The binder covers a surface of a bacterial DUF192 domain-containing protein that is formed mostly by loops, with a helix along one edge. Aromatic and other nonpolar side chains dominate it, and positively charged residues lie at its margins.

Target sequence: MVGTSGDYLVAFNRSRQREIAAKVLKAEDYQSRSQGLLGKGAMDPQEGLWIIPCPMIHTFFMKFAIDVLFLNRDLKVVRVMENLRPWRLSPWVFKAHSVLELAAGTVGGLTCVGDQIEIR

The binder is a nanobody with this starting sequence: QVKLEESGGGLVQAGGSLRLSCAASGRTISGDTLGWFRQTPGKERELVAAISPIGGFTHYADSVKGRFTISRDNAKSTVYLQMNSLKPEDTAVYYCAANSMAEGKQYWGPGTQVTVSS

Structure prediction before any mutation:
Amino acid sequence: MVGTSGDYLVAFNRSRQREIAAKVLKAEDYQSRSQGLLGKGAMDPQEGLWIIPCPMIHTFFMKFAIDVLFLNRDLKVVRVMENLRPWRLSPWVFKAHSVLELAAGTVGGLTCVGDQIEIR
Amino acid sequence: QVKLEESGGGLVQAGGSLRLSCAASGRTISGDTLGWFRQTPGKERELVAAISPIGGFTHYADSVKGRFTISRDNAKSTVYLQMNSLKPEDTAVYYCAANSMAEGKQYWGPGTQVTVSS
Repeated sequence: MVGTSGDYLVAFNRSRQREIAAKVLKAEDYQSRSQGLLGKGAMDPQEGLWIIPCPMIHTFFMKFAIDVLFLNRDLKVVRVMENLRPWRLSPWVFKAHSVLELAAGTVGGLTCVGDQIEIR
Repeated sequence: QVKLEESGGGLVQAGGSLRLSCAASGRTISGDTLGWFRQTPGKERELVAAISPIGGFTHYADSVKGRFTISRDNAKSTVYLQMNSLKPEDTAVYYCAANSMAEGKQYWGPGTQVTVSS
């Protein structure tokens, strides 16, 4: 049984006053954090997965590329990866406390390291 | 809880090789991502290499790609870093690390010094 689909969060870039994604799901238990985006066929531009705690990710068995924001405990961006292709292990970002996985192209150079994120 | 302890550091001439080992105790680490970081005085700790718990997938810093190889032996609760073609720039304290998905925690060893002389 897959997690929740009716209780979306919105990811917002406070530094840029821009919405990042409006259909964000939170993964914070072991099962959902381990599952990640596995089994998903595609990701719509407004979708996101916020995985907490999480300092690194992989894309093994995924079918599409993603954009990734690595966030510290204050939800400040400490690393950005755009267009992370399937079958990769991300860097281990030890200062990150969580990650926000987004459809490839969502970041588009508009969210940068140091930006303050809000997920509500 | 997991306790990590590095070994195999030391002094080596440029062009030489070293093999670092990191032994884990306290629990099994077969489910953890394992890795090596390094730090020079006055700089931030940087990732050197990481290896997944399943499938042996790896990530290397660009500065070490092709020269360093990370591996793991889950039966011995050990992660290794084979460092070949060493350069003076590789001089640093090397830290073993484990990322526990189950606990949501990162664990660190105390570090081992590697010094590469020209």

Residues are numbered sequentially along each chain, rather than by an antibody scheme. All structures and effects on binding described here are computed, and none has been tested by experiment.

At the start, the binder's T33, F37, L47, A97, N99 and Q106 surround target W92, while its F37, R45, Q106 and W108 meet target F94. Framework E44 forms a salt bridge with target K95. CDR3 reaches the target's helix at Y30 and R33, and CDR2 lies against target F60, W87 and L89 to P91. Each design is built from, and compared with, the best so far, called the working design.

## Design 1: N99Y and A102H

Together, the CDR3 substitutions N99Y and A102H are predicted to boost binding. Binder N99 rested against target P55 and W92. The tyrosine keeps those contacts, extends to target M56 and forms a hydrogen bond with target R33. Binder H102 lies against target Y30, as the alanine did. A ring with a polar tip suits a nonpolar patch bordered by arginine, so Y99 is the likelier contributor, although neither change is tested alone. This becomes the working design.

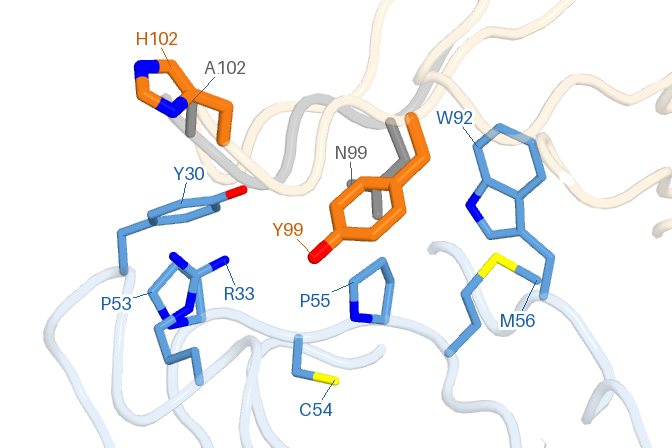
N99Y and A102H near target Y30, R33, P55, M56 and W92, with old side chains in gray, new ones in orange and target residues in blue. These views use one predicted model apiece and draw its polar contacts as dashes; the text follows the consensus of the predictions, so the two can differ.

## Design 2: I51F and I54L

With I51F and I54L in CDR2, predicted affinity decreases sharply. Binder I51 only grazed target L89, and I54 had no consistent contact. The variant cannot be placed reliably on the target. The old contacts do not explain this, though a bulky ring at 51 might disturb the nanobody's own packing.

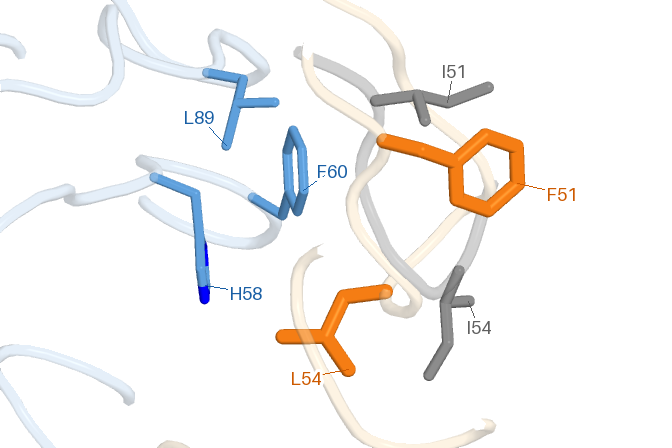
I51F and I54L near target H58, F60 and L89.

## Design 3: S52G, F57V and Y99W

Combining S52G and F57V in CDR2 with Y99W in CDR3 ranks far lower and yields no trustworthy complex. Binder S52 and F57 both touched target F60, and shrinking them removes packing surface. Tryptophan at 99 is larger than tyrosine and lacks the hydroxyl suited to target R33. Any of these could contribute.

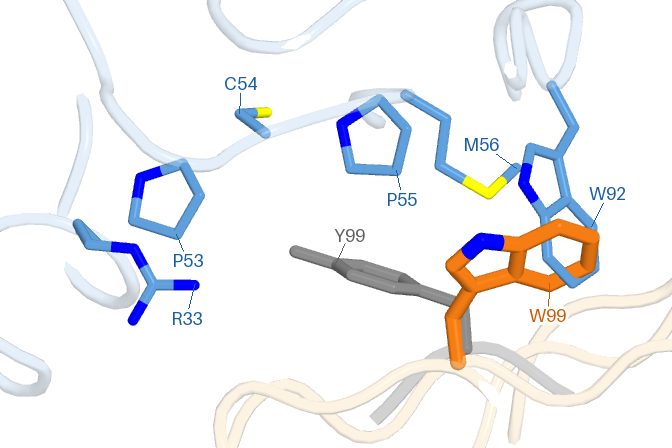
Y99W laid onto the earlier pose, near target R33, P55, M56 and W92.

## Design 4: G35Q, I54W and Y99P

The set G35Q, I54W and Y99P is predicted to diminish binding greatly, and the binder's position becomes uncertain. In CDR1, binder G35 was at the fringe of target W92, where glutamine may not fit. Proline at 99 gives up the tyrosine's ring and hydroxyl and restricts the backbone. The effect of enlarging binder I54 cannot be separated from these.

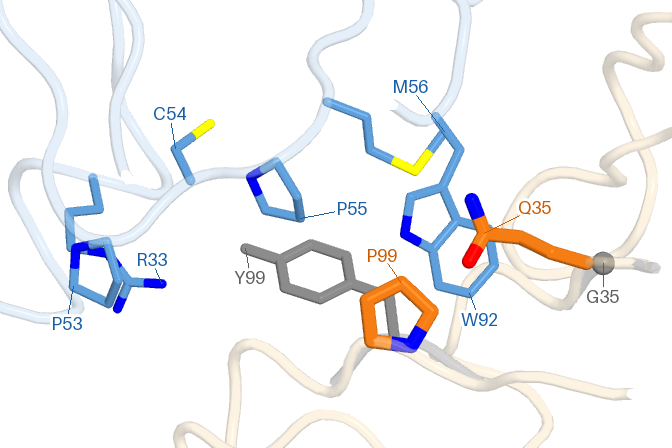
G35Q and Y99P laid onto the earlier pose, near target R33, P55, M56 and W92.

## Design 5: L34Y, A97S and Y99P

L34Y in CDR1, with A97S and Y99P in CDR3, comes out far behind in the prediction. No dependable pose emerges. All three binder positions bordered target W92, although L34 did so only faintly. Serine brings a polar group to a nonpolar contact, and proline again displaces Y99, so there are several plausible causes.

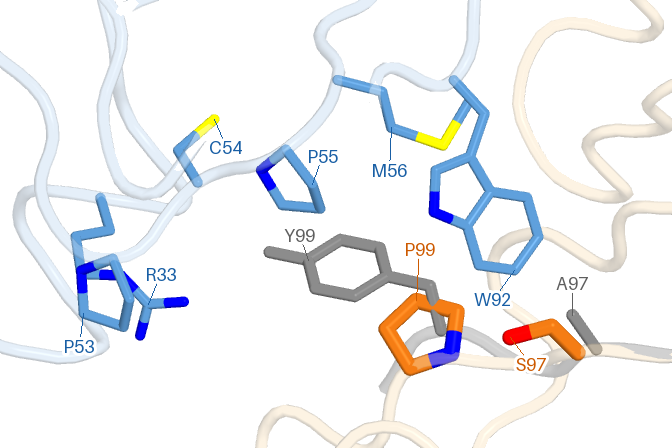
A97S and Y99P laid onto the earlier pose, near target R33, P55, M56 and W92.

## Design 6: S52K and I54L

The CDR2 pair S52K and I54L ranks lower. Binder residue 52 trades its contact with target F60 for one with L89, while residue 54 still has no regular partner. Binder Y99 also loses touch with target M56. A charged lysine may be a poor match for these largely nonpolar surroundings.

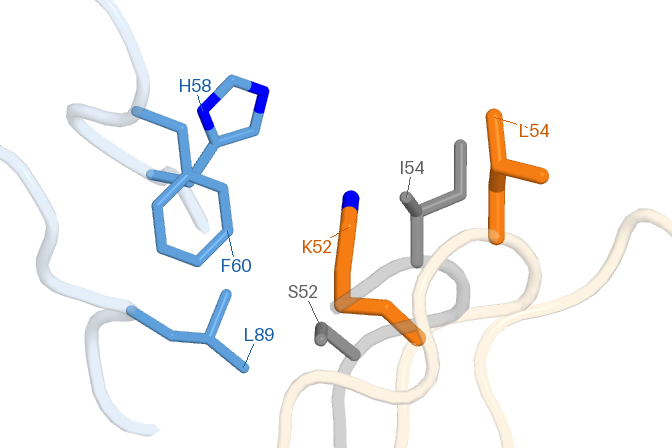
S52K and I54L near target H58, F60 and L89.

## Design 7: I54T and Y99F

Predicted affinity decreases steeply with I54T and Y99F, and the complex is no longer modeled reliably. Phenylalanine preserves the ring at binder position 99 but cannot hydrogen bond to target R33, which casts suspicion on the missing hydroxyl. However, the starting N99 docked without that bond, and I54T may share responsibility.

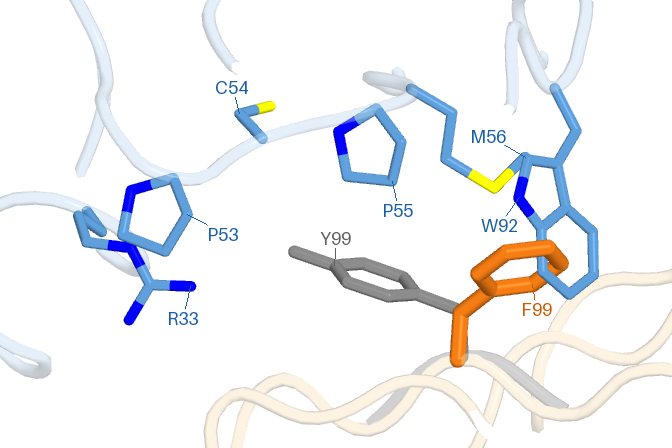
Y99F laid onto the earlier pose, near target R33, P55, M56 and W92.

## Design 8: H102I and Q106T

The CDR3 substitutions H102I and Q106T rank much lower, leaving no credible pose. Binder H102 lay against target Y30. Binder Q106 packed against target P55, W92 and F94, with hydrogen bonds to W92 and the F94 backbone. Threonine is probably too short to do the same, though H102I may also matter.

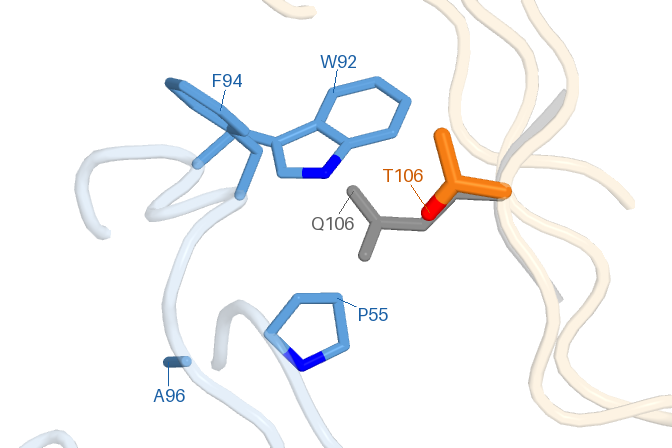
Q106T near target P55, W92, F94 and A96.

## Design 9: S52Y

S52Y alone leaves predicted affinity essentially unchanged. Binder S52 touched only target F60, whereas the tyrosine also packs against target H58 and L89 and hydrogen bonds to H58. The ring evidently fits, but added contacts need not bring a net gain. The working design keeps its serine.

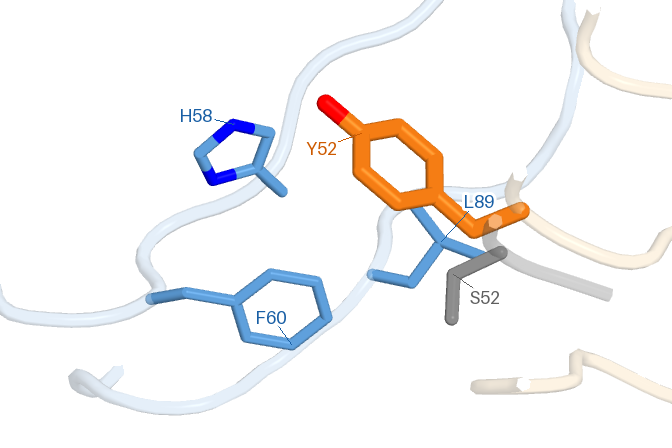
S52Y near target H58, F60 and L89.

## Design 10: S52L, Y99F and Q106E

Together, S52L, Y99F and Q106E are predicted to diminish binding severely. The model finds no convincing placement. Besides altering the binder's contact with target F60, this set removes the Y99 hydroxyl and replaces the Q106 amide with a charged group that cannot donate a hydrogen bond. Weakened polar anchoring of CDR3 is one possible explanation.

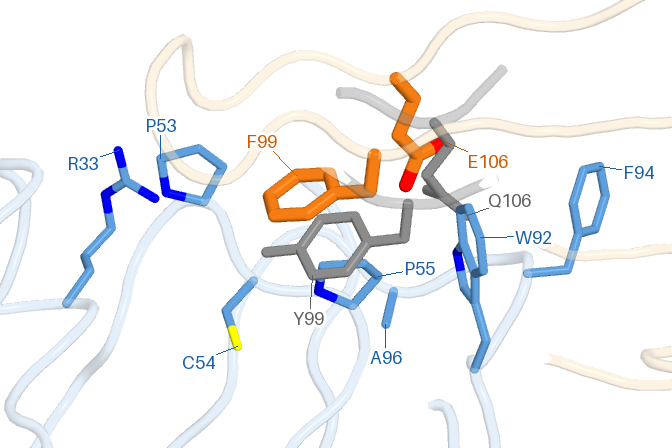
Y99F and Q106E near target R33, P55, W92 and F94.

## Design 11: S52Y, G55F and F57A

With S52Y, G55F and F57A in CDR2, predicted affinity increases. Binder Y52 now lies against target M56 and L89 and hydrogen bonds to the S90 backbone. Binder F55 meets target F60 and F61, where glycine had no lasting contact. The smaller A57 gives up target W87 but retains F60 and touches L89.

Neighbors change too. Binder I54 gains contact with target H58 and F60, while binder H59 loses its hydrogen bond to the target L89 backbone and its contact with S90. Since S52Y alone was neutral, the gain appears to require at least one of the other substitutions. Removing the ring at 57 may let the tyrosine settle differently. All three enter the working design.

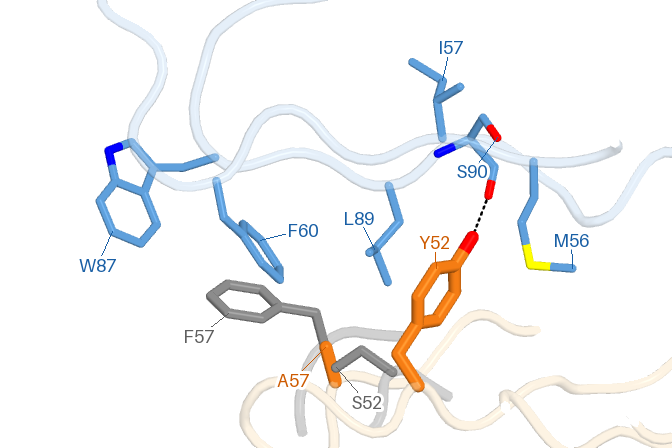
S52Y and F57A near target M56, F60, W87, L89 and S90.

## Design 12: H59L

The single CDR2 substitution H59L comes out ahead in the prediction. Binder H59 was left packing only against target P91. Leucine reaches both P91 and L89, while binder A57 loses its contact with target L89. With the histidine's hydrogen bond already gone, a nonpolar side chain plausibly suits this site better. L59 is carried forward.

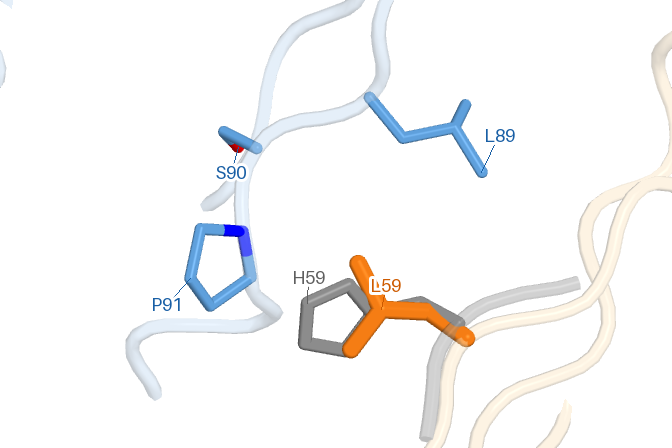
H59L near target L89, S90 and P91.

## Design 13: L34I

L34I in CDR1 ranks about level with the working design. Both isomers only brush target W92, consistent with a small role at the interface. Binder A57 loses contact with target F60 at no evident cost. L34 is retained.

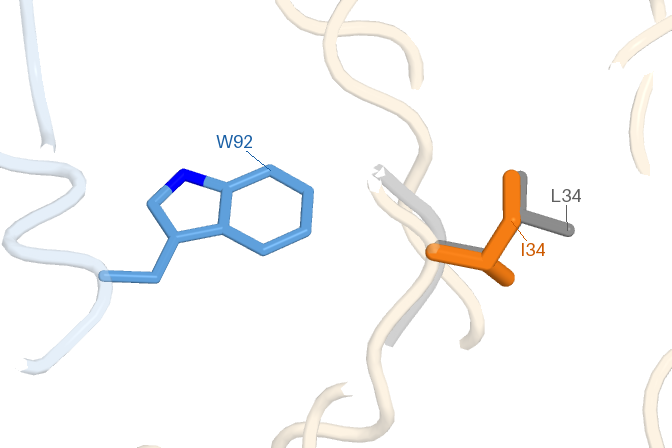
L34I near target W92.

## Design 14: Y99I

On its own, Y99I is predicted to diminish binding greatly, and no reliable pose remains. This isolates the importance of binder position 99. Isoleucine is nonpolar, but it is shorter than tyrosine and branches near the backbone. It probably fits poorly among target P55, M56 and W92, and it offers target R33 no side-chain hydrogen bond.

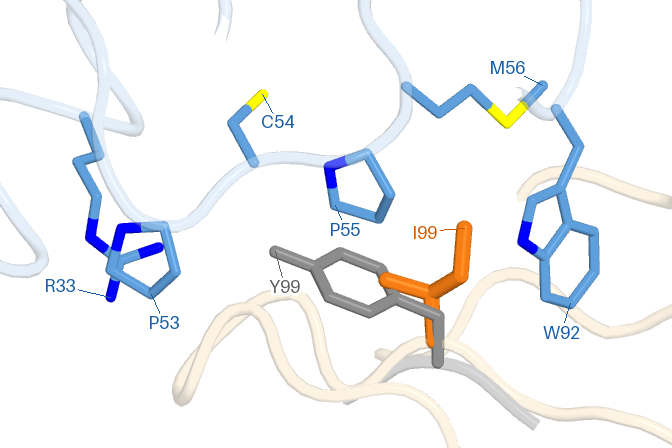
Y99I near target R33, P55, M56 and W92.

## Design 15: I54V and F55N

Predicted affinity decreases with I54V and F55N. Binder V54 no longer holds the isoleucine's contacts with target H58 and F60. Binder N55 scarcely reaches target F60 and loses F61, and binder L59 parts from target L89. The pair suggests that this end of CDR2 benefits from nonpolar bulk.

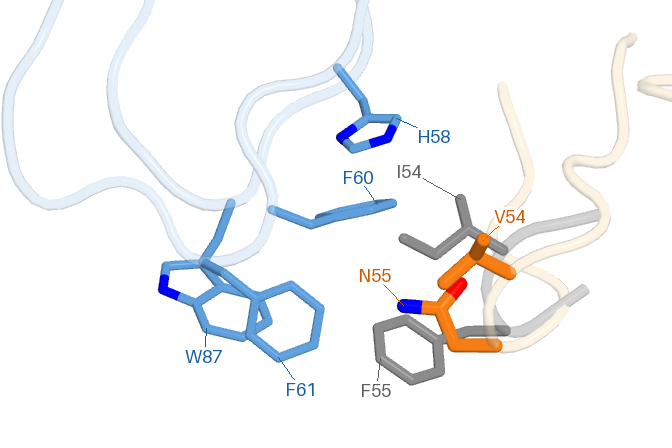
I54V and F55N near target H58, F60, F61 and W87.

## Design 16: G35V, Y99E and M101L

G35V, Y99E and M101L together rank far lower, with the docking unresolved. Binder M101 lay along target Y30, R33 and S34, where branched leucine may fit differently. Valine adds bulk beside target W92. Glutamate at 99 might pair with target R33, but would bring charge to a nonpolar patch. The individual effects remain unknown.

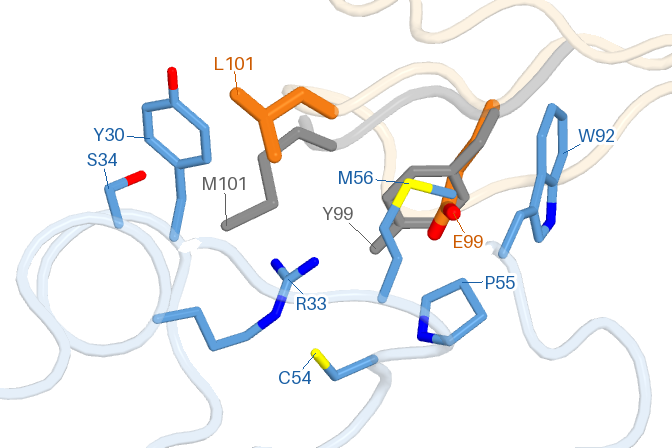
Y99E and M101L laid onto the earlier pose, near target Y30, R33, S34, P55 and W92.

## Design 17: Y52L

Y52L comes out behind in the prediction. Leucine touches target H58 and L89 but loses the tyrosine's contact with M56 and its hydrogen bond to the S90 backbone. Binder L47, I54 and Y99 also lose contact with target P91, H58 and M56, respectively. In the remodeled loop, tyrosine seems to help seat the surrounding interface.

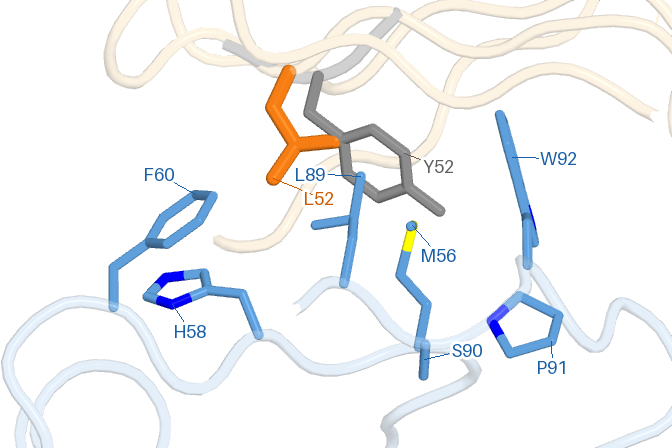
Y52L near target M56, H58, L89 and S90.

## Design 18: G35E

G35E alone causes a large decrease in predicted affinity and leaves the binder without a well-defined pose. Binder G35 hardly touched target W92, but its lack of a side chain may leave room for that ring. Crowding would also be consistent with the designs containing glutamine or valine here, and glutamate adds the possible cost of a buried charge.

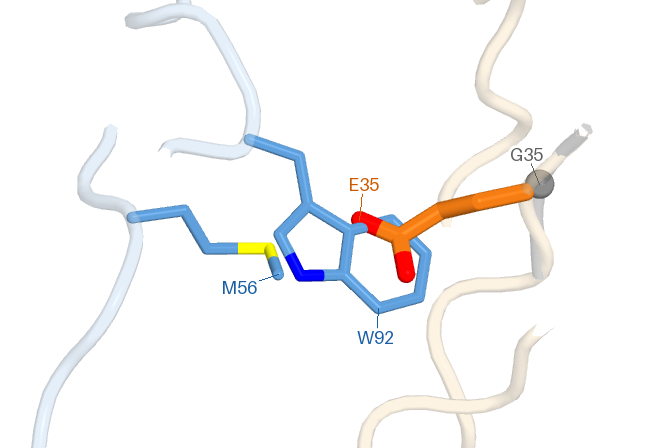
G35E laid onto the earlier pose, near target M56 and W92.

## Design 19: Y52V, A57W and L59P

The CDR2 combination Y52V, A57W and L59P ranks much lower. All three new side chains touch target L89, and W57 keeps the contact with target F60. However, binder residue 52 loses target M56 and the S90 hydrogen bond, binder residues 47 and 59 lose target P91, and binder I54 loses target H58. A large ring at 57 apparently does not compensate.

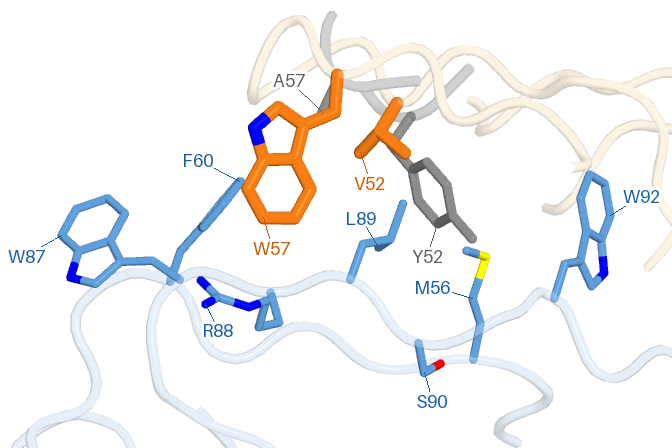
Y52V and A57W near target M56, F60, W87, L89 and S90.

## What the target favors

Design 12 is the best overall. It carries S52Y, G55F, F57A, H59L, N99Y and A102H, ranks far higher than the starting nanobody, and has a confidently predicted interface.

Final sequence: QVKLEESGGGLVQAGGSLRLSCAASGRTISGDTLGWFRQTPGKERELVAAIYPIFGATLYADSVKGRFTISRDNAKSTVYLQMNSLKPEDTAVYYCAAYSMHEGKQYWGPGTQVTVSS

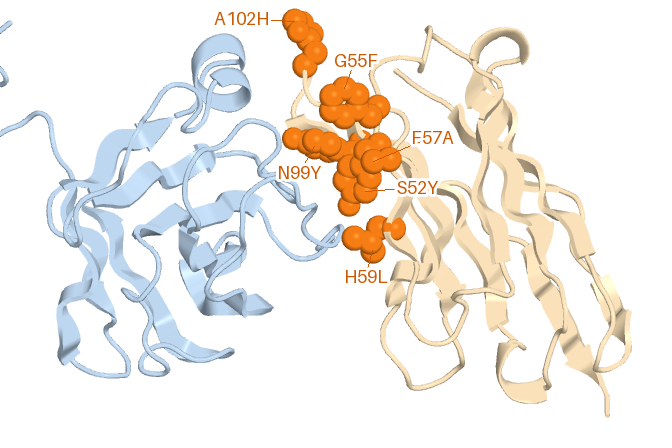
The final complex, with the target in pale blue, the binder in pale orange and side chains that differ from the start as orange spheres.

The predictions favor a close, largely nonpolar enclosure of target W92 and F94, supplied by binder T33, F37, R45, L47, A97 and W108, with glycine left at 35. At its edge, binder E44 pairs with target K95. In CDR3, they favor tyrosine at 99 to span target P55, M56, W92 and R33, and retaining Q106 with its hydrogen bonds. Binder M101 and H102 cover the target helix, although their separate contributions are untested.

In CDR2, the favored arrangement combines tyrosine at 52 to reach the target S90 backbone, nonpolar I54 and F55 around target F60, a small residue at 57, and leucine at 59 against target L89 and P91. These positions are best considered together, since Y52 shows a predicted benefit only in the remodeled loop. The predictions argue most directly against glutamate at 35, isoleucine at 99 and leucine in place of Y52. More tentatively, they discourage any side chain at 35, other replacements for Y99 or Q106, and less nonpolar bulk at 54 and 55.